Antibody substitutions against a VOC domain-containing protein

An arginine on a loop of this VOC domain-containing protein offers a binder both a positive charge and a long side chain to lie against. The site also includes a second arginine, several acidic residues and a hydrophobic patch.

Target sequence: MSPDQPQHPHQPQHQPPHPHQPQHPSTPPGGAVRLDHTVVHATDRQVSAEFLAEVLGLAVGAPFGPFLPVDLGNGVTLDFHRQRDEPIQSQHYAFLVPEDAFDVVIGRLESLRVTYYANPDHTGPGRVNHLFGGRGAYFADPDGHNMEIITRTYARP

Starting antibody Fv: VH: EVQLVQSGAEVKKPGESLKISCKGSGYDSTDSNIGWVRQMPGKGLEWMGIINPQFSLKRYSPSFQGQVTISADKSITTAYLQWSSLKASDTAMYYCARKDGKENNYFDHWGQGTLVTVSS VL: DIVMTQTPLSSPVTLGQPASISCRSSQSVDDGYGDNELYWLQQRPGQPPRLLIYEATNRLSGVPDRFSGSGAGTDFTLKISRVEAEDVGVYYCMQDYQYPITFGGGTKVEIK

Predicted structure:
């Protein structure tokens, strides 16, 4: 799986055109392409959906055909899909969580006895990182997908 | 071979606590889910809930949420069903069943049952 | 919750004759690829339930070929082509498409 990119310098906050507020989503002119949903492959879709929903404080939705959905609350859905006949290729999924939710998520990982790590290669067990001006941690889902929580979105060029 | 062996019959009084067990053997415990099913005397089957012992992830039927506790000890391949305060209406046969999470993902093996009798 | 309705409640059958059990679900249990999350269980007198048919039509290993499952979506049937004395018991359909898992009310097969 791809490791996370290194931290980039924080963009100067002195550029907003009027009394400053933190950046938040807005609808650009003409509409932007947005991720609507993505598939998470699982050997057992119920176990994998319940695992991530428990960790992130979300709910497992009603099945939709072959998919068991978990809504992220921002309009994006994870569709858990049972993969029967081939090994599941590990994928990386990163979730932006509020700063005040981070410790709650860590507590849930500890309660589930799921090891979390500071680094994407799963070094630094039981530790978090402080990259990009926030906090981050990695953990494996039941099928070895590399999950990440972060409190600040990465600064990119 | 896969086996699920449940703890023996119990006779209890209302208000007492109880923990019954379901010990598994003959399978890889990392991907098996253990479900619990109630059968009241002369009645059909009712799903109570399920646990994934690897992660201690559990889901209860709404009818049983808050009424029982499902738990597991993966080091000894054992699942548990527990009441903090039994009622006479808890008199029933209780079955555990294994759901194979890797290959077939259905309840292919069942325990022999544990009869619980609650009477004053 | 998905409600599972079985008919008949009781099926007295002459030895060697067929039996047919119907199960209807209140909503589809088809995953859109033809895999129906519908299961048939047998419970002989005094015994635990036993899985016979998985995913509506597939016999579990060791189940005699006189048992067959059919149907899709919301309508399912279990057939026993020639009832034997050992087939006496209660048969349940079960769905595992959506939690909570739910069972039909059962059909008692007995020799008359």
């Amino acid at each position: 799986m791809s490791p996370d990119q290194p931290q980039h310098p924080h963009q100067p906050q002195h550029q907003p055109p009027h009394p400053h507020q933190p950046q938040h989503p807005s609808t650009p002119p003409g509409g932007a392409v947005r991720l609507d949903h993505t598939v998470v492959h699982a050997t057992d879709r119920q176990v994998s959906a319940e695992f991530l929903a428990e960790v992130l404080g979300l709910a497992v939705g009603a099945p939709f055909g072959p998919f068991l959905p978990v809504d992220l609350g921002n309009g994006v859905t994870l569709d858990f899909h049972r993969q029967r006949d081939e090994p599941i290729q590990s994928q990386h999924y990163a979730f932006l969580v509020p700063e005040d939710a981070f410790d709650v998520v860590i507590g849930r990982l500890e309660s589930l006895r799921v090891t979390y790590y500071a680094n994407p290669d799963h070094t630094g067990p039981g530790r978090v990182n402080h990259l990009f001006g926030g906090r981050g941690a990695y953990f494996a889902d039941p099928d070895g997908h590399n999950m990440e929580i972060i409190t600040r979105t990465y600064a990119r060029p | 071979e896969v086996q699920l062996v449940q703890s023996g019959a119990e006779v209890k009084k209302p208000g007492e606590s109880l923990k019954i067990s379901c010990k598994g053997s003959g399978y890889d415990s990392t991907d098996s889910n253990i479900g619990w099913v109630r059968q009241m005397p002369g009645k059909g089957l009712e799903w109570m809930g399920i646990i994934n012992p690897q992660f201690s992830l559990k889901r209860y039927s709404p009818s049983f949420q808050g009424q029982v506790t499902i738990s597991a000890d993966k080091s000894i391949t054992t699942a548990y069903l527990q009441w903090s305060s039994l009622k006479a209406s808890d008199t029933a046969m209780y079955y555990c069943a294994r759901k194979d999470g890797k290959e077939n993902n259905y309840f292919d093996h069942w325990g022999q049952g544990t009869l619980v009798t609650v009477s004053s | 919750d998905i409600v599972m309705t079985q008919t008949p409640l009781s099926s007295p059958v002459t030895l060697g004759q067929p039996a047919s059990i119907s199960c209807r679900s209140s909503q589809s249990v088809d995953d859109g690829y033809g895999d129906n999350e519908l299961y048939w269980l047998q419970q002989r007198p005094g015994q635990p339930p036993r899985l016979l048919i998985y995913e509506a039509t597939n016999r579990l290993s060791g189940v005699p070929d006189r048992f067959s499952g059919s149907g899709a979506g919301t309508d399912f049937t279990l057939k026993i082509s020639r009832v034997e004395a050992e087939d006496v018991g209660v048969y349940y359909c079960m769905q595992d498409y959506q939690y909570p898992i739910t069972f039909g009310g059962g059909t008692k097969v007995e020799i008359k």

All structures and binding outcomes here come from a predictive model, and none is measured experimentally. Residues are numbered sequentially along each chain. Each round alters the template, meaning the best design so far.

What happens when light E37L replaces a charge in CDR-L1 with a hydrophobic side chain? The substitution is predicted to destabilize the complex, so the starting design remains the template. The glutamate has no consistent target contact and the variant cannot be placed reliably, which leaves the loss unexplained.

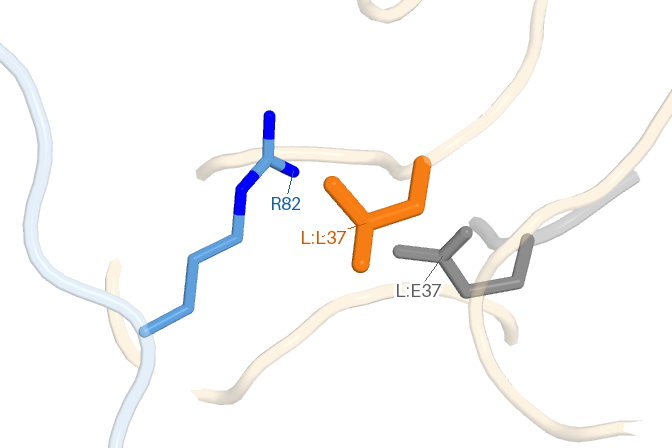
Light E37L near target R82, with the old side chain in gray, the new in orange and the target in blue. Only one of the repeated predictions is pictured each time, with dashes for its possible hydrogen bonds; the text follows the consensus of the predictions, so the two can differ.

How does light Y97I, in CDR-L3, fare? It is predicted to destabilize the complex and is dropped. The tyrosine rests on target P63 and hydrogen bonds to the backbone of target G65. The variant's binding geometry is uncertain, but isoleucine has neither a flat ring to lay against proline nor a hydroxyl.

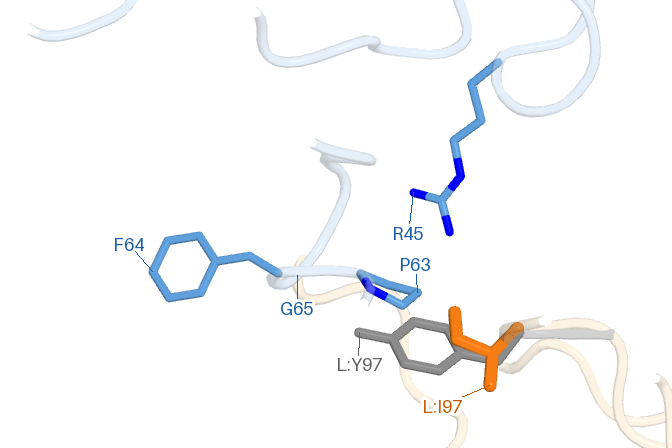
Light Y97I, overlaid on the earlier design's pose, with target R45, P63, F64 and G65.

What does light E55D/Y99P do? The pair is predicted to destabilize the complex, and the template stands. Light E55 in CDR-L2 forms salt bridges with target R82 and R84, while light Y99 in CDR-L3 lies against target Q46. Aspartate may be too short, or proline may sacrifice packing, but the variant has no dependable pose and the effects cannot be separated.

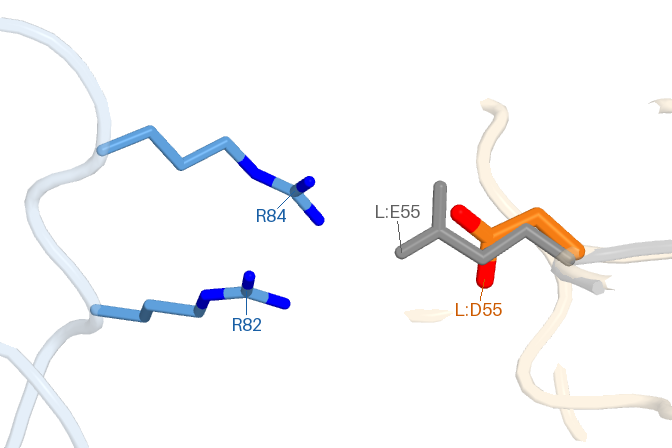
Light E55D, overlaid on the earlier design's pose, with target R82 and R84.

What follows from heavy G101I in CDR-H3? It is predicted to stabilize the complex and enters the template. Glycine only grazes target T43 and D44, whereas isoleucine packs against target D44 and V47 and hydrogen bonds through its backbone to T43. Elsewhere, light D35 gains packing against target R84, and heavy N33 loses its hydrogen bond to target D44. Filling space beside the valine plausibly outweighs that loss.

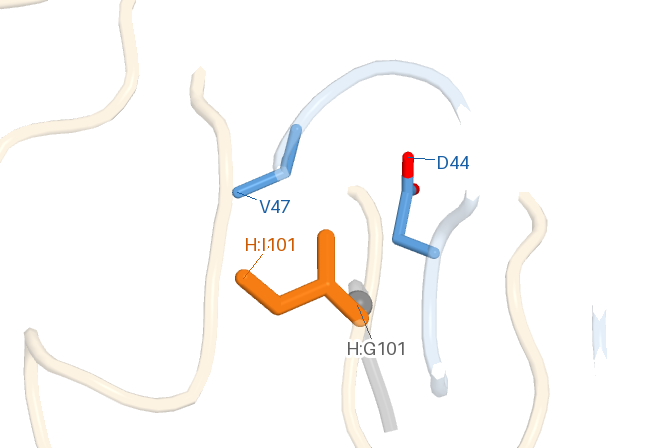
Heavy G101I with target D44 and V47.

How does the template respond to heavy N52S/light Y97F? The prediction is strong destabilization, so neither is kept. Heavy N52 in CDR-H2 only brushes target V47. Light Y97 has its contacts with target P63 and G65, and now a hydrogen bond from its backbone to target R45. Losing the hydroxyl may matter, but with two substitutions and no reliable pose, the blame cannot be assigned.

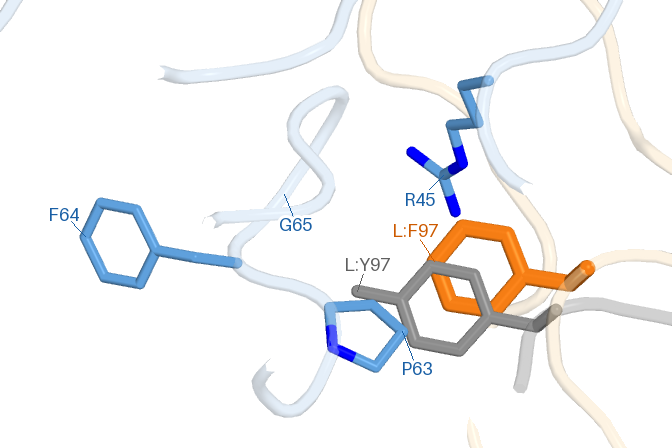
Light Y97F with target R45, P63, F64 and G65.

What about a larger ring, with light Y97W alone? This is predicted to destabilize the complex greatly, and tyrosine stays. No convincing bound arrangement emerges. The bulkier indole probably cannot reproduce the way tyrosine fits against target P63 while reaching the G65 backbone.

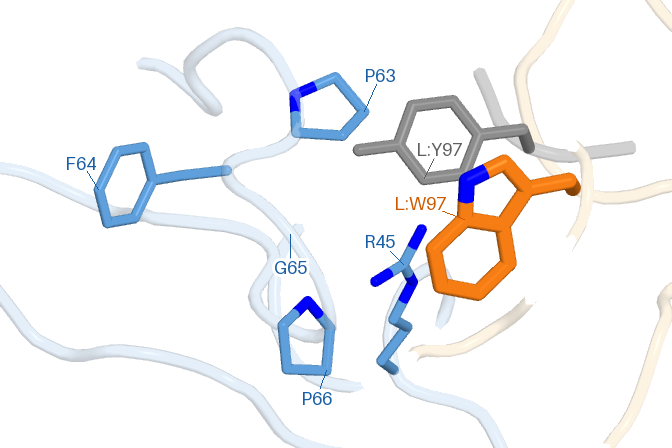
Light Y97W with target R45, P63, F64, G65 and P66.

What is the effect of light D35Y in CDR-L1? It is predicted to stabilize the complex and is carried forward. Aspartate both touches target R84 and forms a salt bridge with it, while tyrosine keeps only the packing. An aromatic face can sit favorably against arginine, which may be worth more here than an ion pair competing with water.

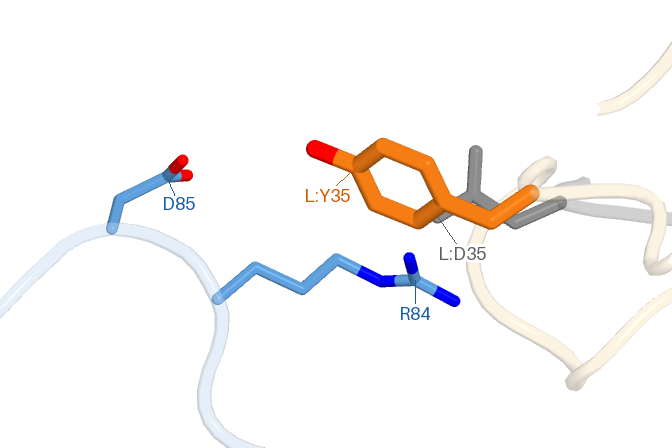
Light D35Y with target R84 and D85.

How does heavy N105W, in CDR-H3, compare? It is predicted to destabilize the complex severely and is set aside. Asparagine hydrogen bonds to target D44 and the backbone of target T43, and lies against target R82. The variant's placement is unresolved, but tryptophan is likely too large for this polar niche.

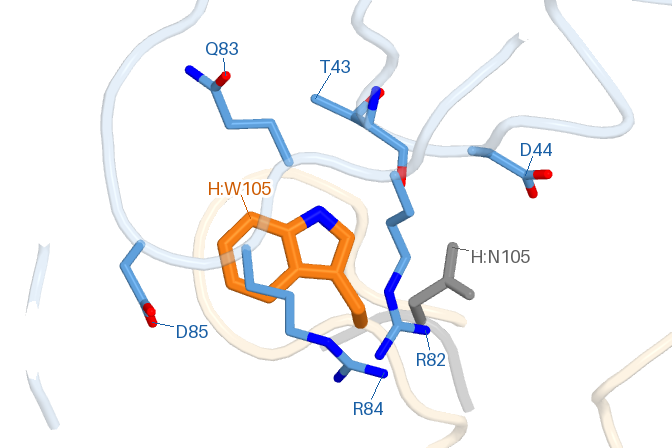
Heavy N105W with target T43, D44, R82, Q83, R84 and D85.

What comes of heavy F55Y/light E37L? Together they are predicted to stabilize the complex, and both join the template. In CDR-H2, heavy Y55 keeps the ring's contacts with target F51, V114 and P142 and adds L112, covering more of the hydrophobic patch. Light E37, by now salt-bridged to target R82 and R84, gives way to a leucine that hardly reaches R84. Heavy S56 and N105 gain hydrogen bonds to target R113 and R82 respectively, although heavy K74 comes near the like-charged R113. Since light E37L was unfavorable alone, the tyrosine is a tempting explanation, but that round used a different template, so the credit stays with the pair.

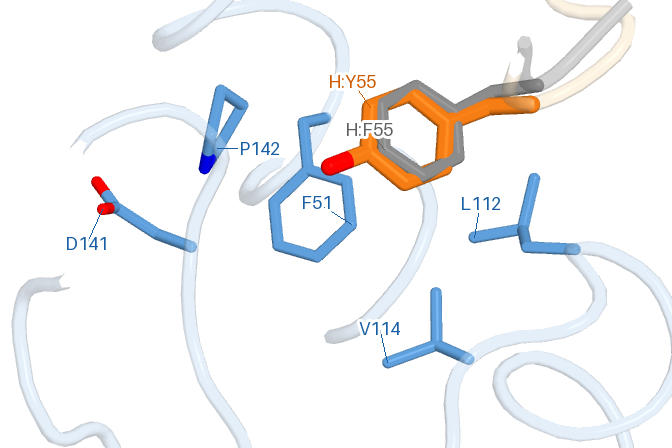
Heavy F55Y with target F51, L112, V114, D141 and P142.

Where does light Y33E/Y35F, within CDR-L1, lead? The pair is predicted to stabilize the complex and is adopted. Light E33, like the tyrosine before it, packs against target P66 and H81 and hydrogen bonds to H81. Light F35 stays against target R84. These unchanged contacts do not explain the gain, though extra negative charge may suit the nearby arginines.

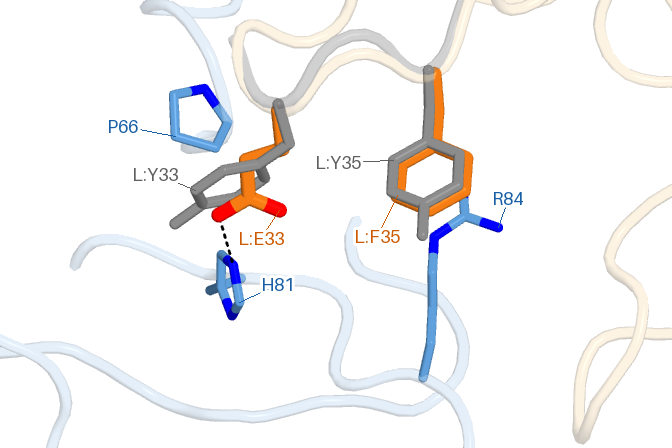
Light Y33E/Y35F with target P66, H81 and R84.

What does heavy K99H do in CDR-H3? It is predicted to destabilize the complex sharply, so lysine remains. Lysine forms a salt bridge with target D44, which histidine scarcely contacts. Being shorter and mostly neutral, histidine is probably a poor partner for that carboxylate.

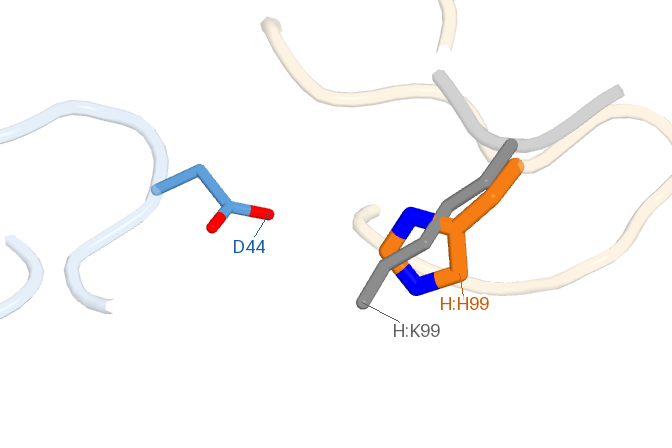
Heavy K99H with target D44.

How does heavy R59G/light Y97R turn out? A large destabilization is predicted, and the template is unchanged. Glycine removes the salt bridge from heavy R59 in CDR-H2 to target E50. Light R97 hydrogen bonds to the backbone of target G65, but gives up the packing against P63 and brings positive charge near target R45. The antibody also shifts, and heavy N105 loses its hydrogen bonds to target T43 and R82. Either substitution could be responsible.

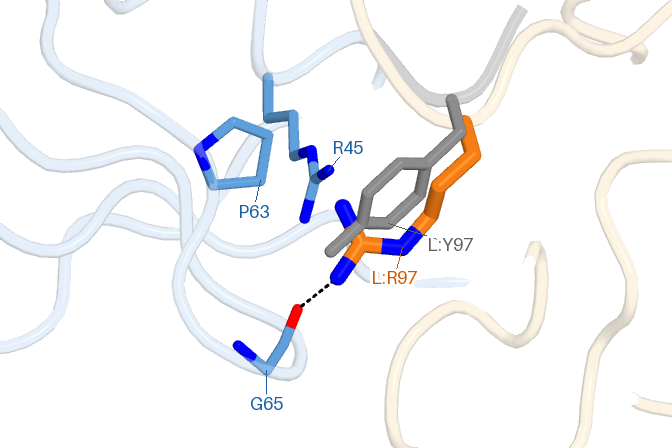
Light Y97R with target R45, P63 and G65.

What if two glutamates change, in heavy E103L/light E55R? The combination is predicted to destabilize the complex greatly and is discarded. Heavy position 103 in CDR-H3 hydrogen bonds to target R82 through its backbone with either side chain. Light R55, however, replaces salt bridges to target R82 and R84 with a like charge beside them. Repulsion is the likelier cause, though this round does not isolate it.

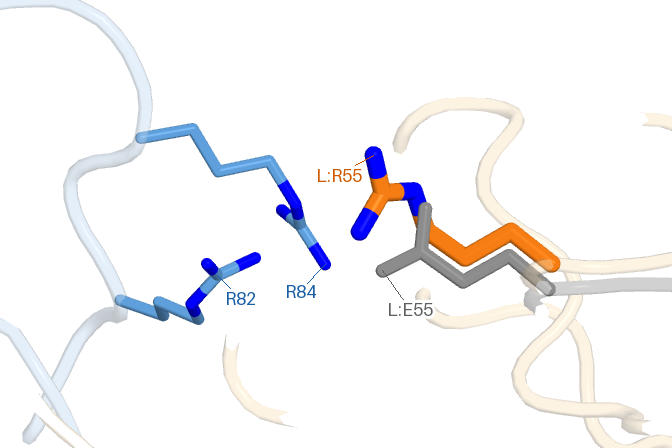
Light E55R with target R82 and R84.

What difference does light L37T make? Predicted stability is about the same, and the template keeps leucine. Its faint contact with target R84 disappears, while hydrogen bonds appear between the heavy N104 backbone and target R82, and between light Y97 and the target G65 backbone. Neither leucine nor threonine seems to contribute much directly.

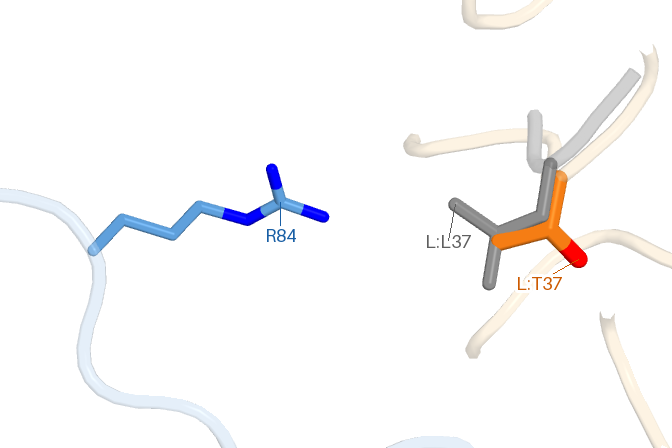
Light L37T with target R84.

How does light F35R fare? It is predicted to destabilize the complex, so phenylalanine is retained. The new arginine still lies against target R84, and the heavy N104 backbone gains a hydrogen bond to target R82. Placing a positive charge near both target arginines probably costs more than these contacts return.

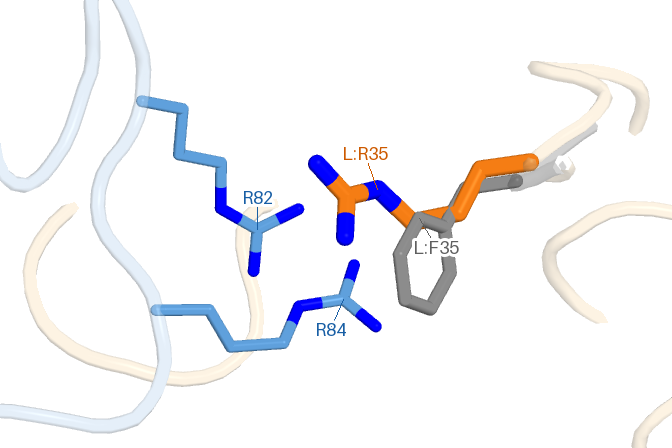
Light F35R with target R82 and R84.

What results from heavy N52D? It is predicted to destabilize the complex and is not kept. Both side chains merely skim target V47, so the contacts offer no explanation. One possibility is that a carboxylate is poorly accommodated beside a helix bearing target E50 and E54.

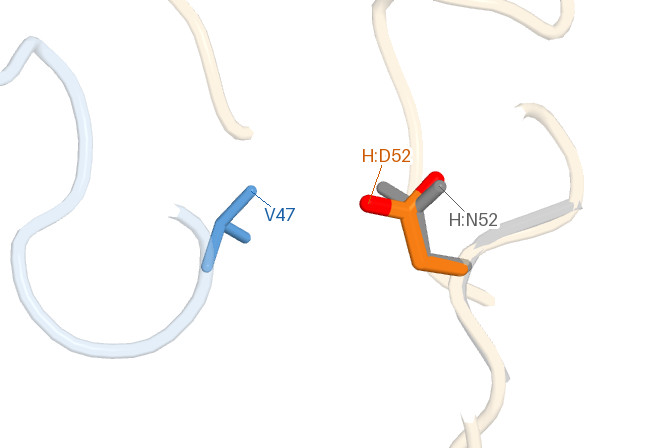
Heavy N52D with target V47.

The best design of the series carries heavy F55Y/G101I and light Y33E/D35F/E37L, and is predicted to form a far more stable complex than the starting antibody, with a confidently modelled interface.

Its sequence: VH: EVQLVQSGAEVKKPGESLKISCKGSGYDSTDSNIGWVRQMPGKGLEWMGIINPQYSLKRYSPSFQGQVTISADKSITTAYLQWSSLKASDTAMYYCARKDIKENNYFDHWGQGTLVTVSS VL: DIVMTQTPLSSPVTLGQPASISCRSSQSVDDGEGFNLLYWLQQRPGQPPRLLIYEATNRLSGVPDRFSGSGAGTDFTLKISRVEAEDVGVYYCMQDYQYPITFGGGTKVEIK

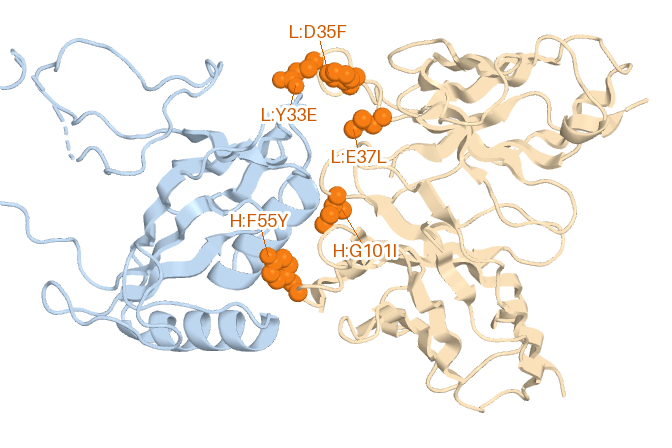
The whole final complex, with the target pale blue, the antibody pale orange and side chains that differ from the start as orange spheres.

Around target R82 and R84, the predictions favor acidic and aromatic partners: light E55 bridging both arginines, light D31 pairing with R84, and a ring at light 35. Light E33 is accommodated nearby at target H81. Around target D44, they favor the positive charge of heavy K99 and the compact amide of heavy N105, with hydrophobic heavy I101 reaching target V47. The patch at target F51, L112, V114 and P142 takes aromatic heavy Y55 and aliphatic heavy L57, flanked by heavy R59 paired with target E50. In CDR-L3, tyrosine is the preferred residue at light 97, lying with light Q98 against target P63, while light Y99 covers target Q46. The predictions argue against positive charge facing the target's arginines, loss of the salt bridges to target D44 or E50, bulk at heavy 105, an acid at heavy 52, and the replacements tried for light Y97.